# Binder variants against a DUF3168 domain-containing protein

The target is a DUF3168 domain-containing protein from Weeksellaceae.

Target sequence: MKTFLEEIENKLKAKFAYVDENWGQLNLPQPPVKYPCALIDCDNAVYSNLSNDFRQEPTLRQEATINIELTIATLKITNTSANAPQLQRDKAWLIYELIEDAHKLLQGQIVGNGKLVRTGVRRVRRTDGMQEHRIVYTLAAHDV

Starting minibinder: SEAELRYRLKRAMARDDYPAFARIMKKLHEEYGDPGPPTEAELRRFFKRHRKQFLAFLKRNPNRLS

Predicted structure:
């Protein structure tokens, strides 16, 4: 009924001011987003066998694996006059808190017919004022 | 609403409707606090440079923007 993407999006809205599909908006010089944001890209399913048992019958039973790439982004620097040094350090730490928050919201969660498992995190180097990380999840669905 | 403007923005991009895209970005900036819209020249370069990537996105998600 609801797509598993809607379930993931709804979970992320607890911690991210803007959650949407990734259509390349971060490539604009002034992206039409709010920060912190989480953008979702869902790739093709990858099928694998469900069993290594040599006595398995010839019927095809496969597990579908869907790769989901989560892009999170926040502004690198915000300066307020009252607490600038401490606030700047707090904002630099924010991206790692957001990665941890996304992990708490998604890791091991059942969405649709599958369970989300994080498989990677990497920083995306940018030359502008944004911090960006990519987080890869797999969603394994049985009997597809 | 904000959700409606975000949807219309994606549709304007899918139609290659640069004037609509710019108008919607301005509304998002003014009404919902998005970053200020890029200049007209920046938007034209974005549409030209990223058209292939966006069309690939539409092929992957044909029902999400129709």
């Amino acid at each position: 009924m609801k797509t598993f993407l809607e379930e993931i999006e709804n979970k992320l809205k607890a911690k991210f001011a803007y959650v949407d599909e990734n259509w390349g908006q971060l490539n604009l010089p002034q992206p039409p987003v709010k920060y912190p944001c989480a953008l979702i890209d869902c790739d093709n399913a990858v099928y694998s066998n469900l069993s290594n048992d040599f006595r398995q019958e010839p019927t095809l039973r496969q597990e579908a694996t869907i790769n989901i790439e989560l892009t999170i982004a926040t502004l690198k620097i915000t300066n307020t006059s009252a607490n600038a040094p401490q606030l700047q350090r707090d904002k630099a730490w924010l991206i790692y808190e957001l990665i941890e928050d996304a992990h708490k919201l998604l890791q091991g969660q059942i969405v649709g017919n599958g369970k989300l498992v994080r498989t990677g995190v990497r920083r995306v180097r940018r030359t502008d004022g944004m911090q960006e990380h990519r987080i890869v999840y797999t969603l394994a669905a049985h009997d597809v | 609403s904000e959700a409606e403007l975000r949807y219309r923005l994606k549709r304007a991009m899918a139609r290659d409707d640069y004037p609509a895209f710019a108008r919607i970005m301005k509304k998002l900036h003014e009404e919902y606090g998005d970053p200020g819209p890029p200049t007209e020249a920046e938007l034209r370069r974005f549409f030209k440079r990223h058209r292939k990537q966006f069309l690939a996105f539409l092929k992957r998600n044909p029902n999400r923007l129709s």

Every structure and outcome here is a computer prediction, with nothing measured at the bench.

## 1. F57Y

In the starting binder, the first reference for comparison, F57 of helix 3 rests against target E21 and W23. What does adding a hydroxyl with F57Y do?

Result: The variant ranks lower and has no reliable pose. The hydroxyl may be awkward to accommodate here. Only a variant that ranks higher replaces the reference, so F57 stays.

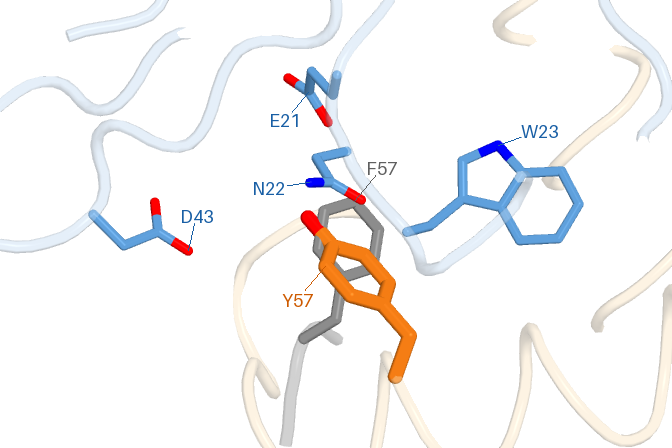
F57Y beside target E21, N22, W23 and D43, with the old side chain gray, the new one orange and target residues blue. Here and below, any dashes link polar atoms that lie close in one sampled model; the text goes by what most predictions agree on, which may be fewer bonds.

## 2. R6E

Binder R6, in helix 1, lies against target Y18 and hydrogen-bonds to the backbone of target P32. How does the charge reversal R6E fare?

Result: It ranks far lower, and its placement is uncertain. A plausible cause is repulsion between the glutamate and nearby target D20.

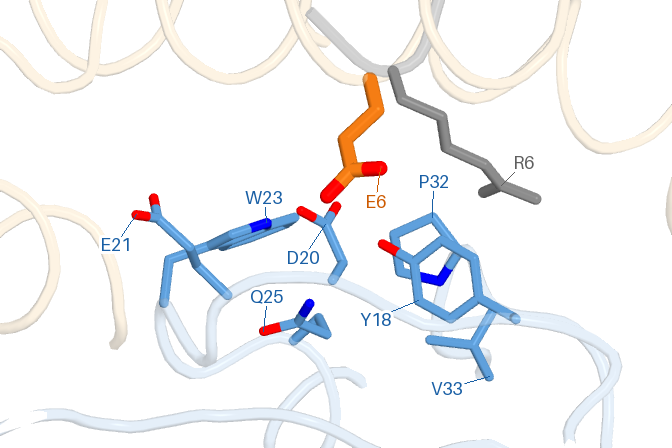
R6E laid onto the reference pose, near target residues including Y18, D20 and P32.

## 3. L9I, G36T and R64H

Binder L9 in helix 1 touches target W23 and P32. In the binder's loops, the G36 backbone hydrogen-bonds to target Q30, and R64 forms salt bridges with target E9 and E21. What follows from combining L9I, G36T and R64H?

Result: The variant underperforms badly in silico. With no dependable pose, altered packing, a stiffer loop and lost charge cannot be told apart as causes.

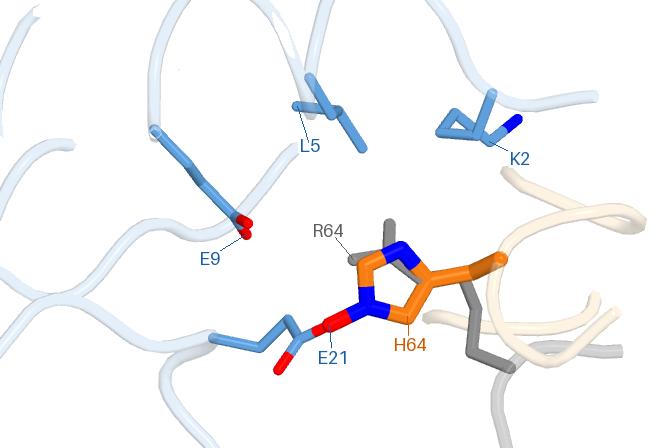
R64H with target K2, L5, E9 and E21.

## 4. L43R

L43, in binder helix 3, only grazes target L28. Does L43R make a difference?

Result: The variant ranks far lower and cannot be placed confidently. So slight a contact does not explain this; perhaps the leucine supports the binder's own fold.

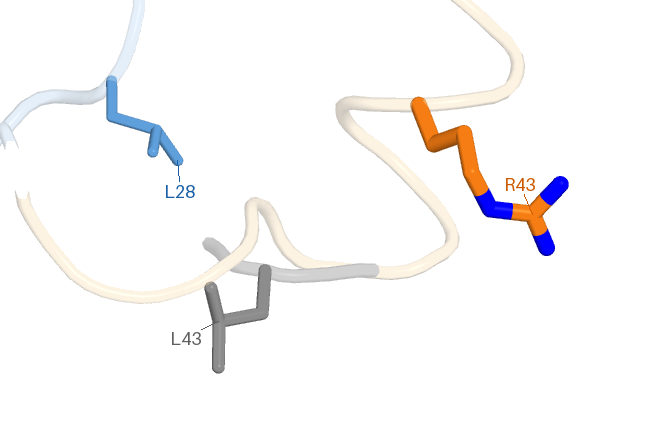
L43R laid onto the reference pose, beside target L28.

## 5. D34Y, F46R and R64E

Binder loop residue D34 touches target P32, F46 in helix 3 meets target W23, N27 and L28, and R64 pairs with target E9 and E21. How do D34Y, F46R and R64E fare together?

Result: The variant ranks higher and becomes the reference. In a shifted pose, binder Y34 spreads across target Y18, P32, V33 and K34, R46 hydrogen-bonds to target Q30, and E64 sits near the like charge of target E21.

Elsewhere, binder R6 trades its bond to the target backbone at P32 for one at V19 and gains a salt bridge with target D20. Binder R49 reaches target P29, while K10 and F21 leave target W23. The broad tyrosine ring plausibly suits its largely nonpolar patch better than aspartate does, but no single change can be credited.

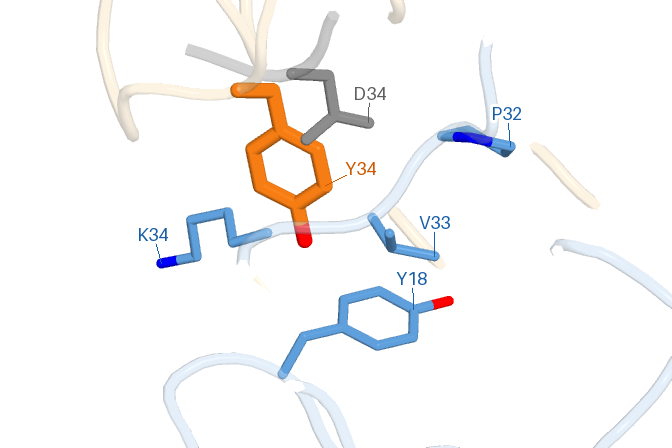
D34Y with target Y18, P32, V33 and K34.

## 6. K10E

Binder K10, in helix 1, forms a salt bridge with target D20. What happens with K10E?

Result: This variant ranks far below the reference, with no trustworthy pose. The change probably turns an attraction into repulsion between two carboxylates.

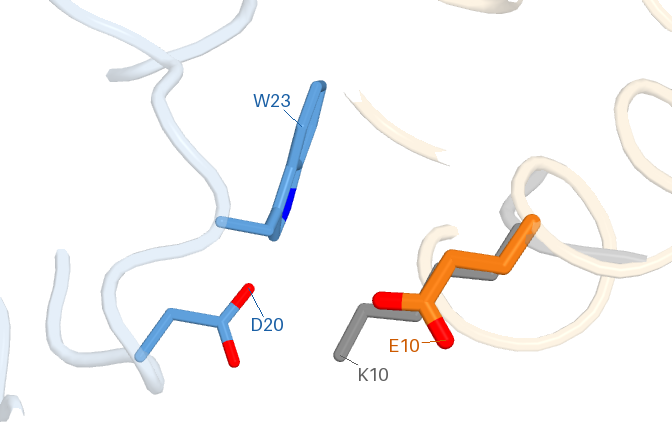
K10E laid onto the reference pose, near target D20 and W23.

## 7. Y34A, R49L and N61R

Binder Y34 covers target Y18 and P32 through K34, R49 in helix 3 leans on target P29, and loop residue N61 has no steady partner. Where do Y34A, R49L and N61R leave the design?

Result: It ranks far lower, and no pose is convincing. Losing the tyrosine ring is a reasonable suspect, though the other changes may contribute.

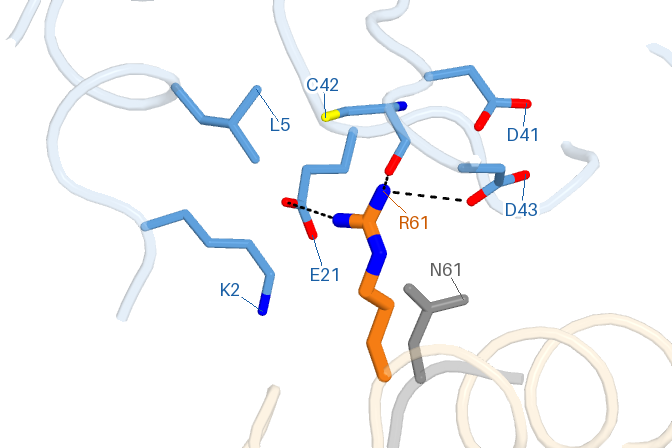
N61R with target K2, L5, E21, D41, C42 and D43.

## 8. Y32M

Y32, in binder helix 2, makes only glancing contact with target K34. What is the effect of Y32M?

Result: The variant heavily underperforms in silico and lacks a reliable pose. The contact alone cannot account for that. The rigid ring may help position the adjoining binder loop in a way flexible methionine cannot.

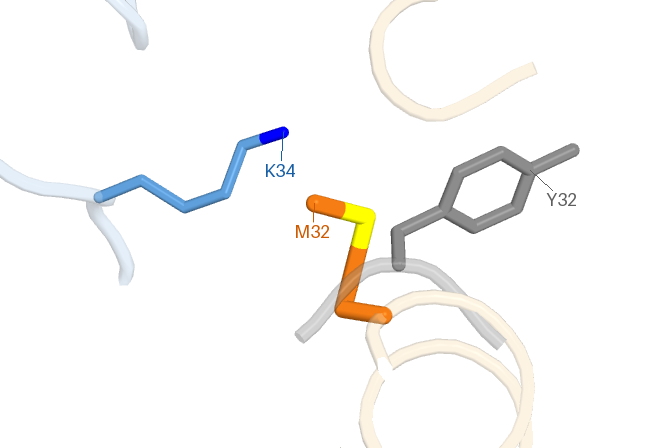
Y32M laid onto the reference pose, beside target K34.

## 9. R6L, Y34D and H50Q

Binder R6 engages target Y18, V19 and D20, Y34 covers the patch around target V33, and H50 in helix 3 sits against target L28 and P32. What do R6L, Y34D and H50Q do together?

Result: They rank far lower, leaving the placement uncertain. A second setback involving the loss of Y34 fits an important role for that ring, without isolating it.

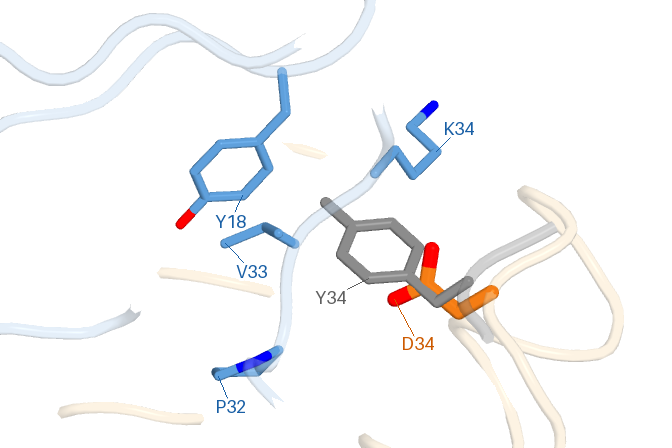
Y34D laid onto the reference pose, with target Y18, P32, V33 and K34.

## 10. E64R

Binder loop residue E64 lies close to target E21. How does E64R, a return to the starting residue, compare?

Result: It outperforms the reference in silico and replaces it. R64 rests against target E21 and forms a salt bridge with it, although binder R6 loses its bridge to target D20. Exchanging repulsion for attraction likely explains the gain, and suggests that variant 5 advanced despite R64E.

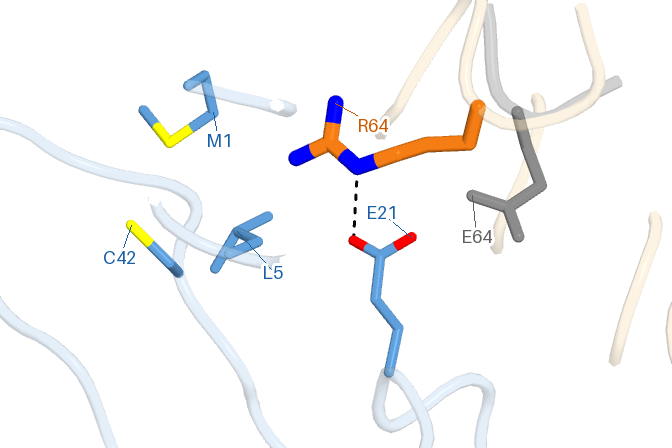
E64R with target M1, L5, E21 and C42.

## 11. R49I

Binder R49 leans on target P29. What happens when R49I puts a branched, uncharged side chain there?

Result: The ranking is about level, so R49 stays. Isoleucine also touches target P29, while binder R6 regains its bridge to target D20 and P35 meets target Q30. Contact with the target's proline ring apparently needs no charge.

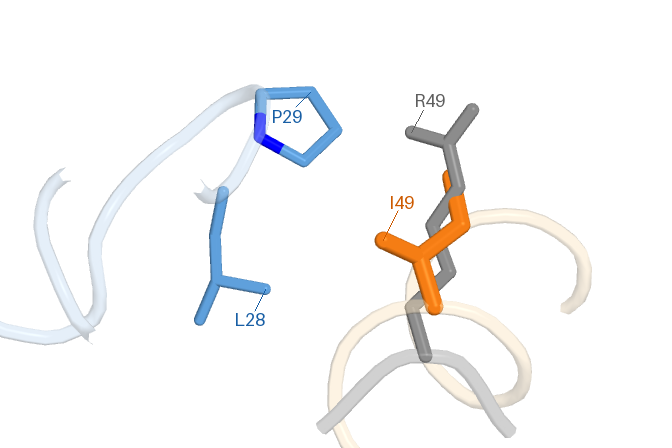
R49I with target L28 and P29.

## 12. F54N

F54, in binder helix 3, lies against target W23. How does the design respond to the smaller, polar side chain of F54N?

Result: It ranks far lower. The pose shifts, and N54 merely brushes target N27 and L28. Binder K10, Y32 and R46 lose polar bonds to the target, although R6 and L9 gain contacts. A small amide is probably a poor substitute for a ring against tryptophan.

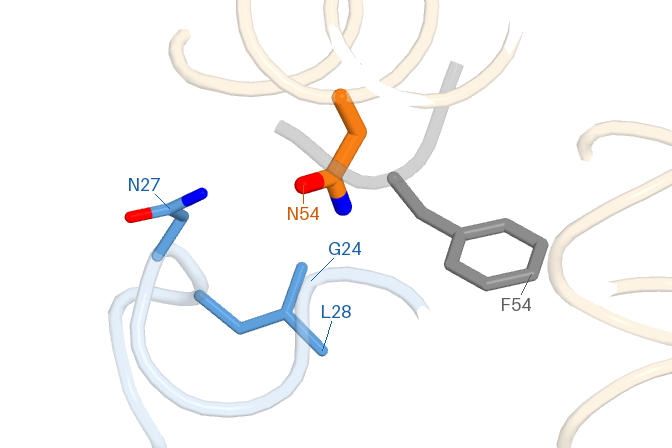
F54N with target G24, N27 and L28, the old binder laid onto the new pose.

## 13. F54V

What if binder F54, the partner of target W23, becomes smaller but stays nonpolar through F54V?

Result: This too ranks far lower. Valine still touches target W23, but binder K10 switches its salt bridge from target D20 to E21, R46 loses its hydrogen bond to target Q30, and R49 leaves target P29. Both changes at this position suggest that it needs bulk or aromatic shape as well as nonpolar character.

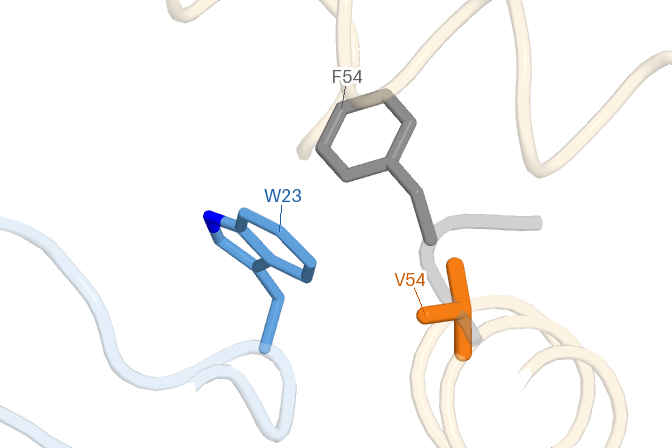
F54V with target W23.

## 14. H50M

Binder H50 sits against target L28 and P32. What comes of exchanging its ring for a flexible chain with H50M?

Result: The variant ranks far higher and becomes the reference. M50 touches the same two residues, so new partners do not explain the gain. Methionine probably fits the hydrocarbon surfaces of leucine and proline better, without burying histidine's polar nitrogens.

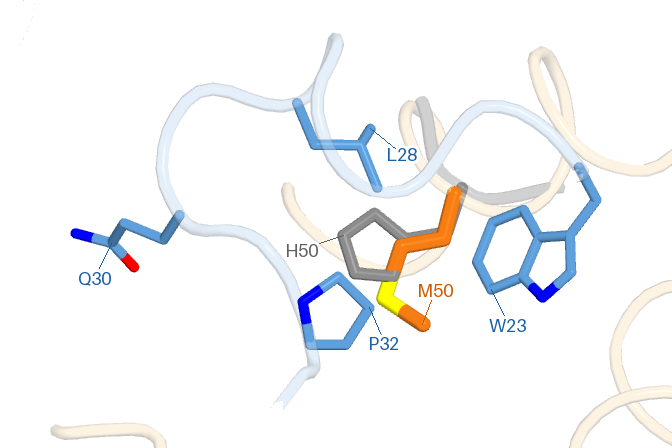
H50M with target W23, L28, Q30 and P32.

## 15. R6N

Binder R6 now lies along target Y18 and D20 and hydrogen-bonds to the backbone of target V19. Does R6N alter the ranking?

Result: Hardly at all, and R6 is retained. N6 only skims target Y18, so the arginine's contacts seem dispensable in this reference. The setback with R6E may reflect added negative charge, though that comparison involves an earlier pose.

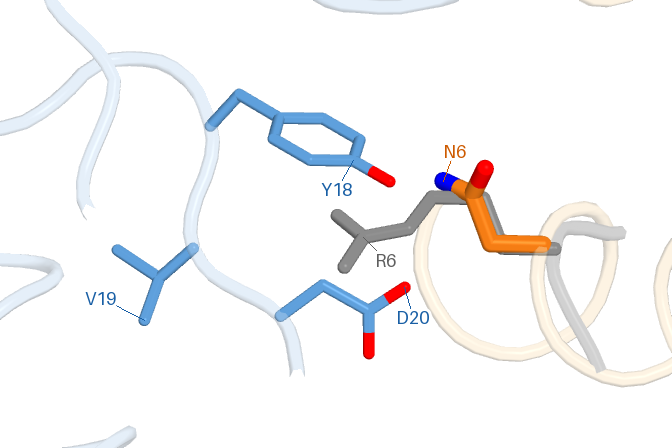
R6N with target Y18, V19 and D20.

## 16. E2R

E2, at the start of binder helix 1, forms a salt bridge with target K34. How does E2R fare?

Result: It underperforms in silico by a wide margin. The pose shifts, and R2 lies near the positive charge of target K34. Repulsion in place of a salt bridge is the likely cause.

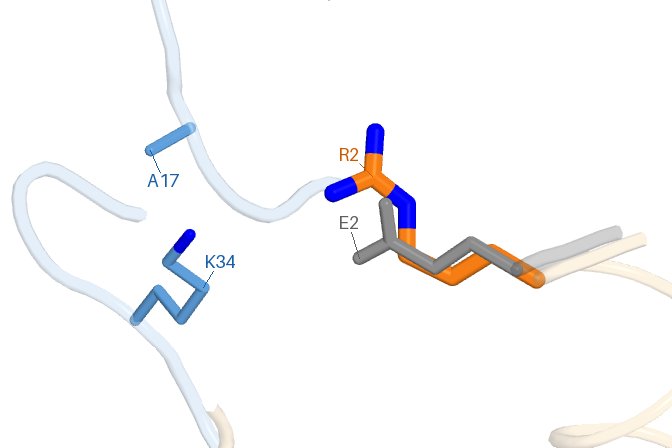
E2R with target A17 and K34.

## 17. S66N

S66, at the tip of the binder's tail, has no steady target contact. What does S66N do?

Result: The two designs rank about equally, and S66 remains. N66 makes a backbone hydrogen bond with target K2, but a bond at a presumably mobile chain end may be worth little.

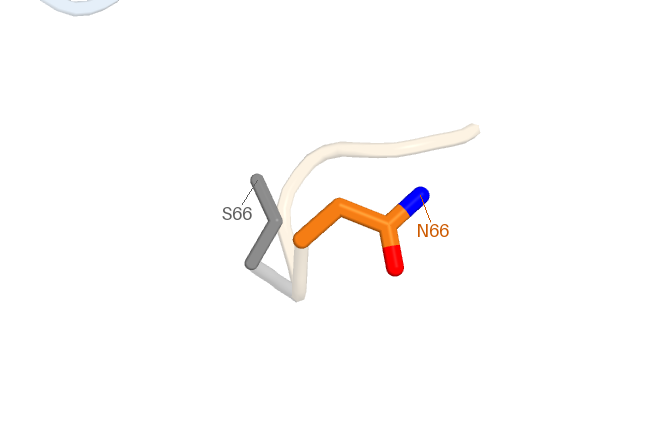
S66N, with no target residue close enough to be drawn.

## 18. K10R, F54A and F57R

Binder K10 pairs with target D20, F54 meets target W23, and F57 covers target E21, N22 and W23. What is the combined effect of K10R, F54A and F57R?

Result: The variant ranks far lower, without a credible pose. K10R preserves charge, so stripping two rings from around target W23 is the likelier cause. That agrees with the other F54 variants, though the three effects are not separated here.

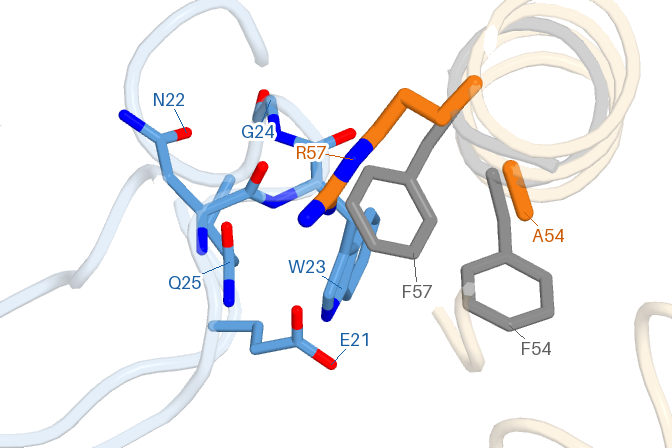
F57R and F54A laid onto the reference pose, with target E21, N22, W23, G24 and Q25.

## 19. Y32Q, Y34T and F57Y

Binder Y32 makes a backbone hydrogen bond with target K34, Y34 covers target Y18 and P32 through K34, and F57 lies along target E21 through W23. How do Y32Q, Y34T and F57Y compare with the reference?

Result: They rank lower and are not kept. Q32 touches target K34, T34 has no steady contact, and Y57 hydrogen-bonds to target E21 while staying against N22 and W23. Binder R46 and R64 also lose some packing. The vacated Y34 patch may outweigh the new bond, but F57Y alone also ranks lower in variant 1.

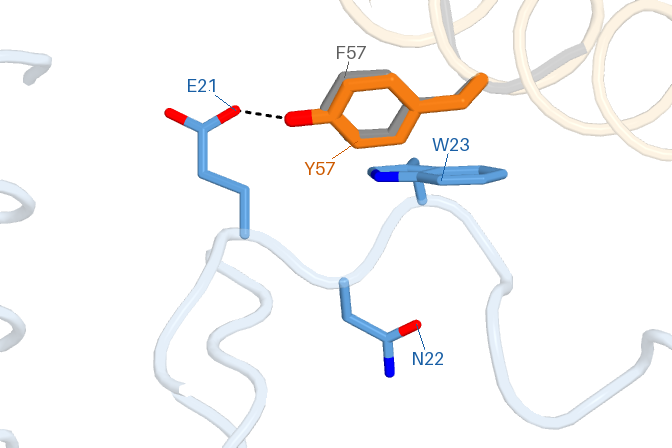
F57Y with target E21, N22 and W23.

## What the target wants

The best design is variant 14, which ranks far higher than the start and has a confidently predicted interface. It carries D34Y, F46R and H50M, with R64 restored.

Final sequence: SEAELRYRLKRAMARDDYPAFARIMKKLHEEYGYPGPPTEAELRRRFKRMRKQFLAFLKRNPNRLS

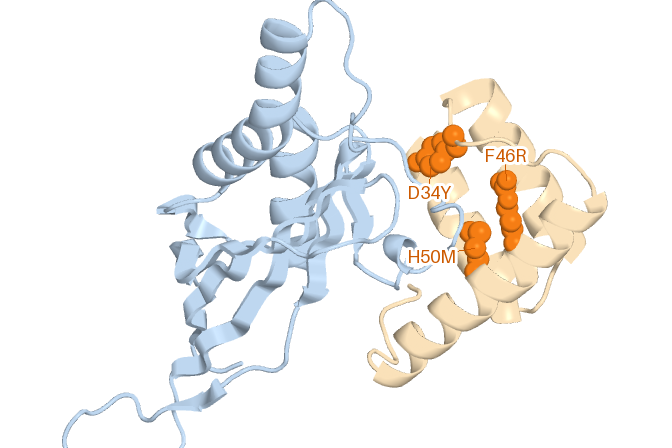
The final complex, with the target pale blue, the binder pale orange and side chains that differ from the start as orange spheres.

The predictions favor nonpolar cover for target W23 and the proline-rich loop after it. On the binder, that means phenylalanines at 54 and 57 against target W23, and methionine at 50 against target L28 and P32. Tyrosine at 34, over target Y18 and P32 through K34, and arginine at 46, beside target Q30, are favored together, though neither is tested alone.

Around this center, the predictions favor complementary charges: binder E2 opposite target K34, K10 opposite target D20, and R64 opposite target E21. Binder L43 and Y32 are worth keeping despite their modest contacts, whereas positions 6, 49 and 66 each tolerate an uncharged replacement.

For better predicted binding, avoid like charges across those salt bridges, glutamate at binder position 6, small side chains at 54 and an added hydroxyl at 57.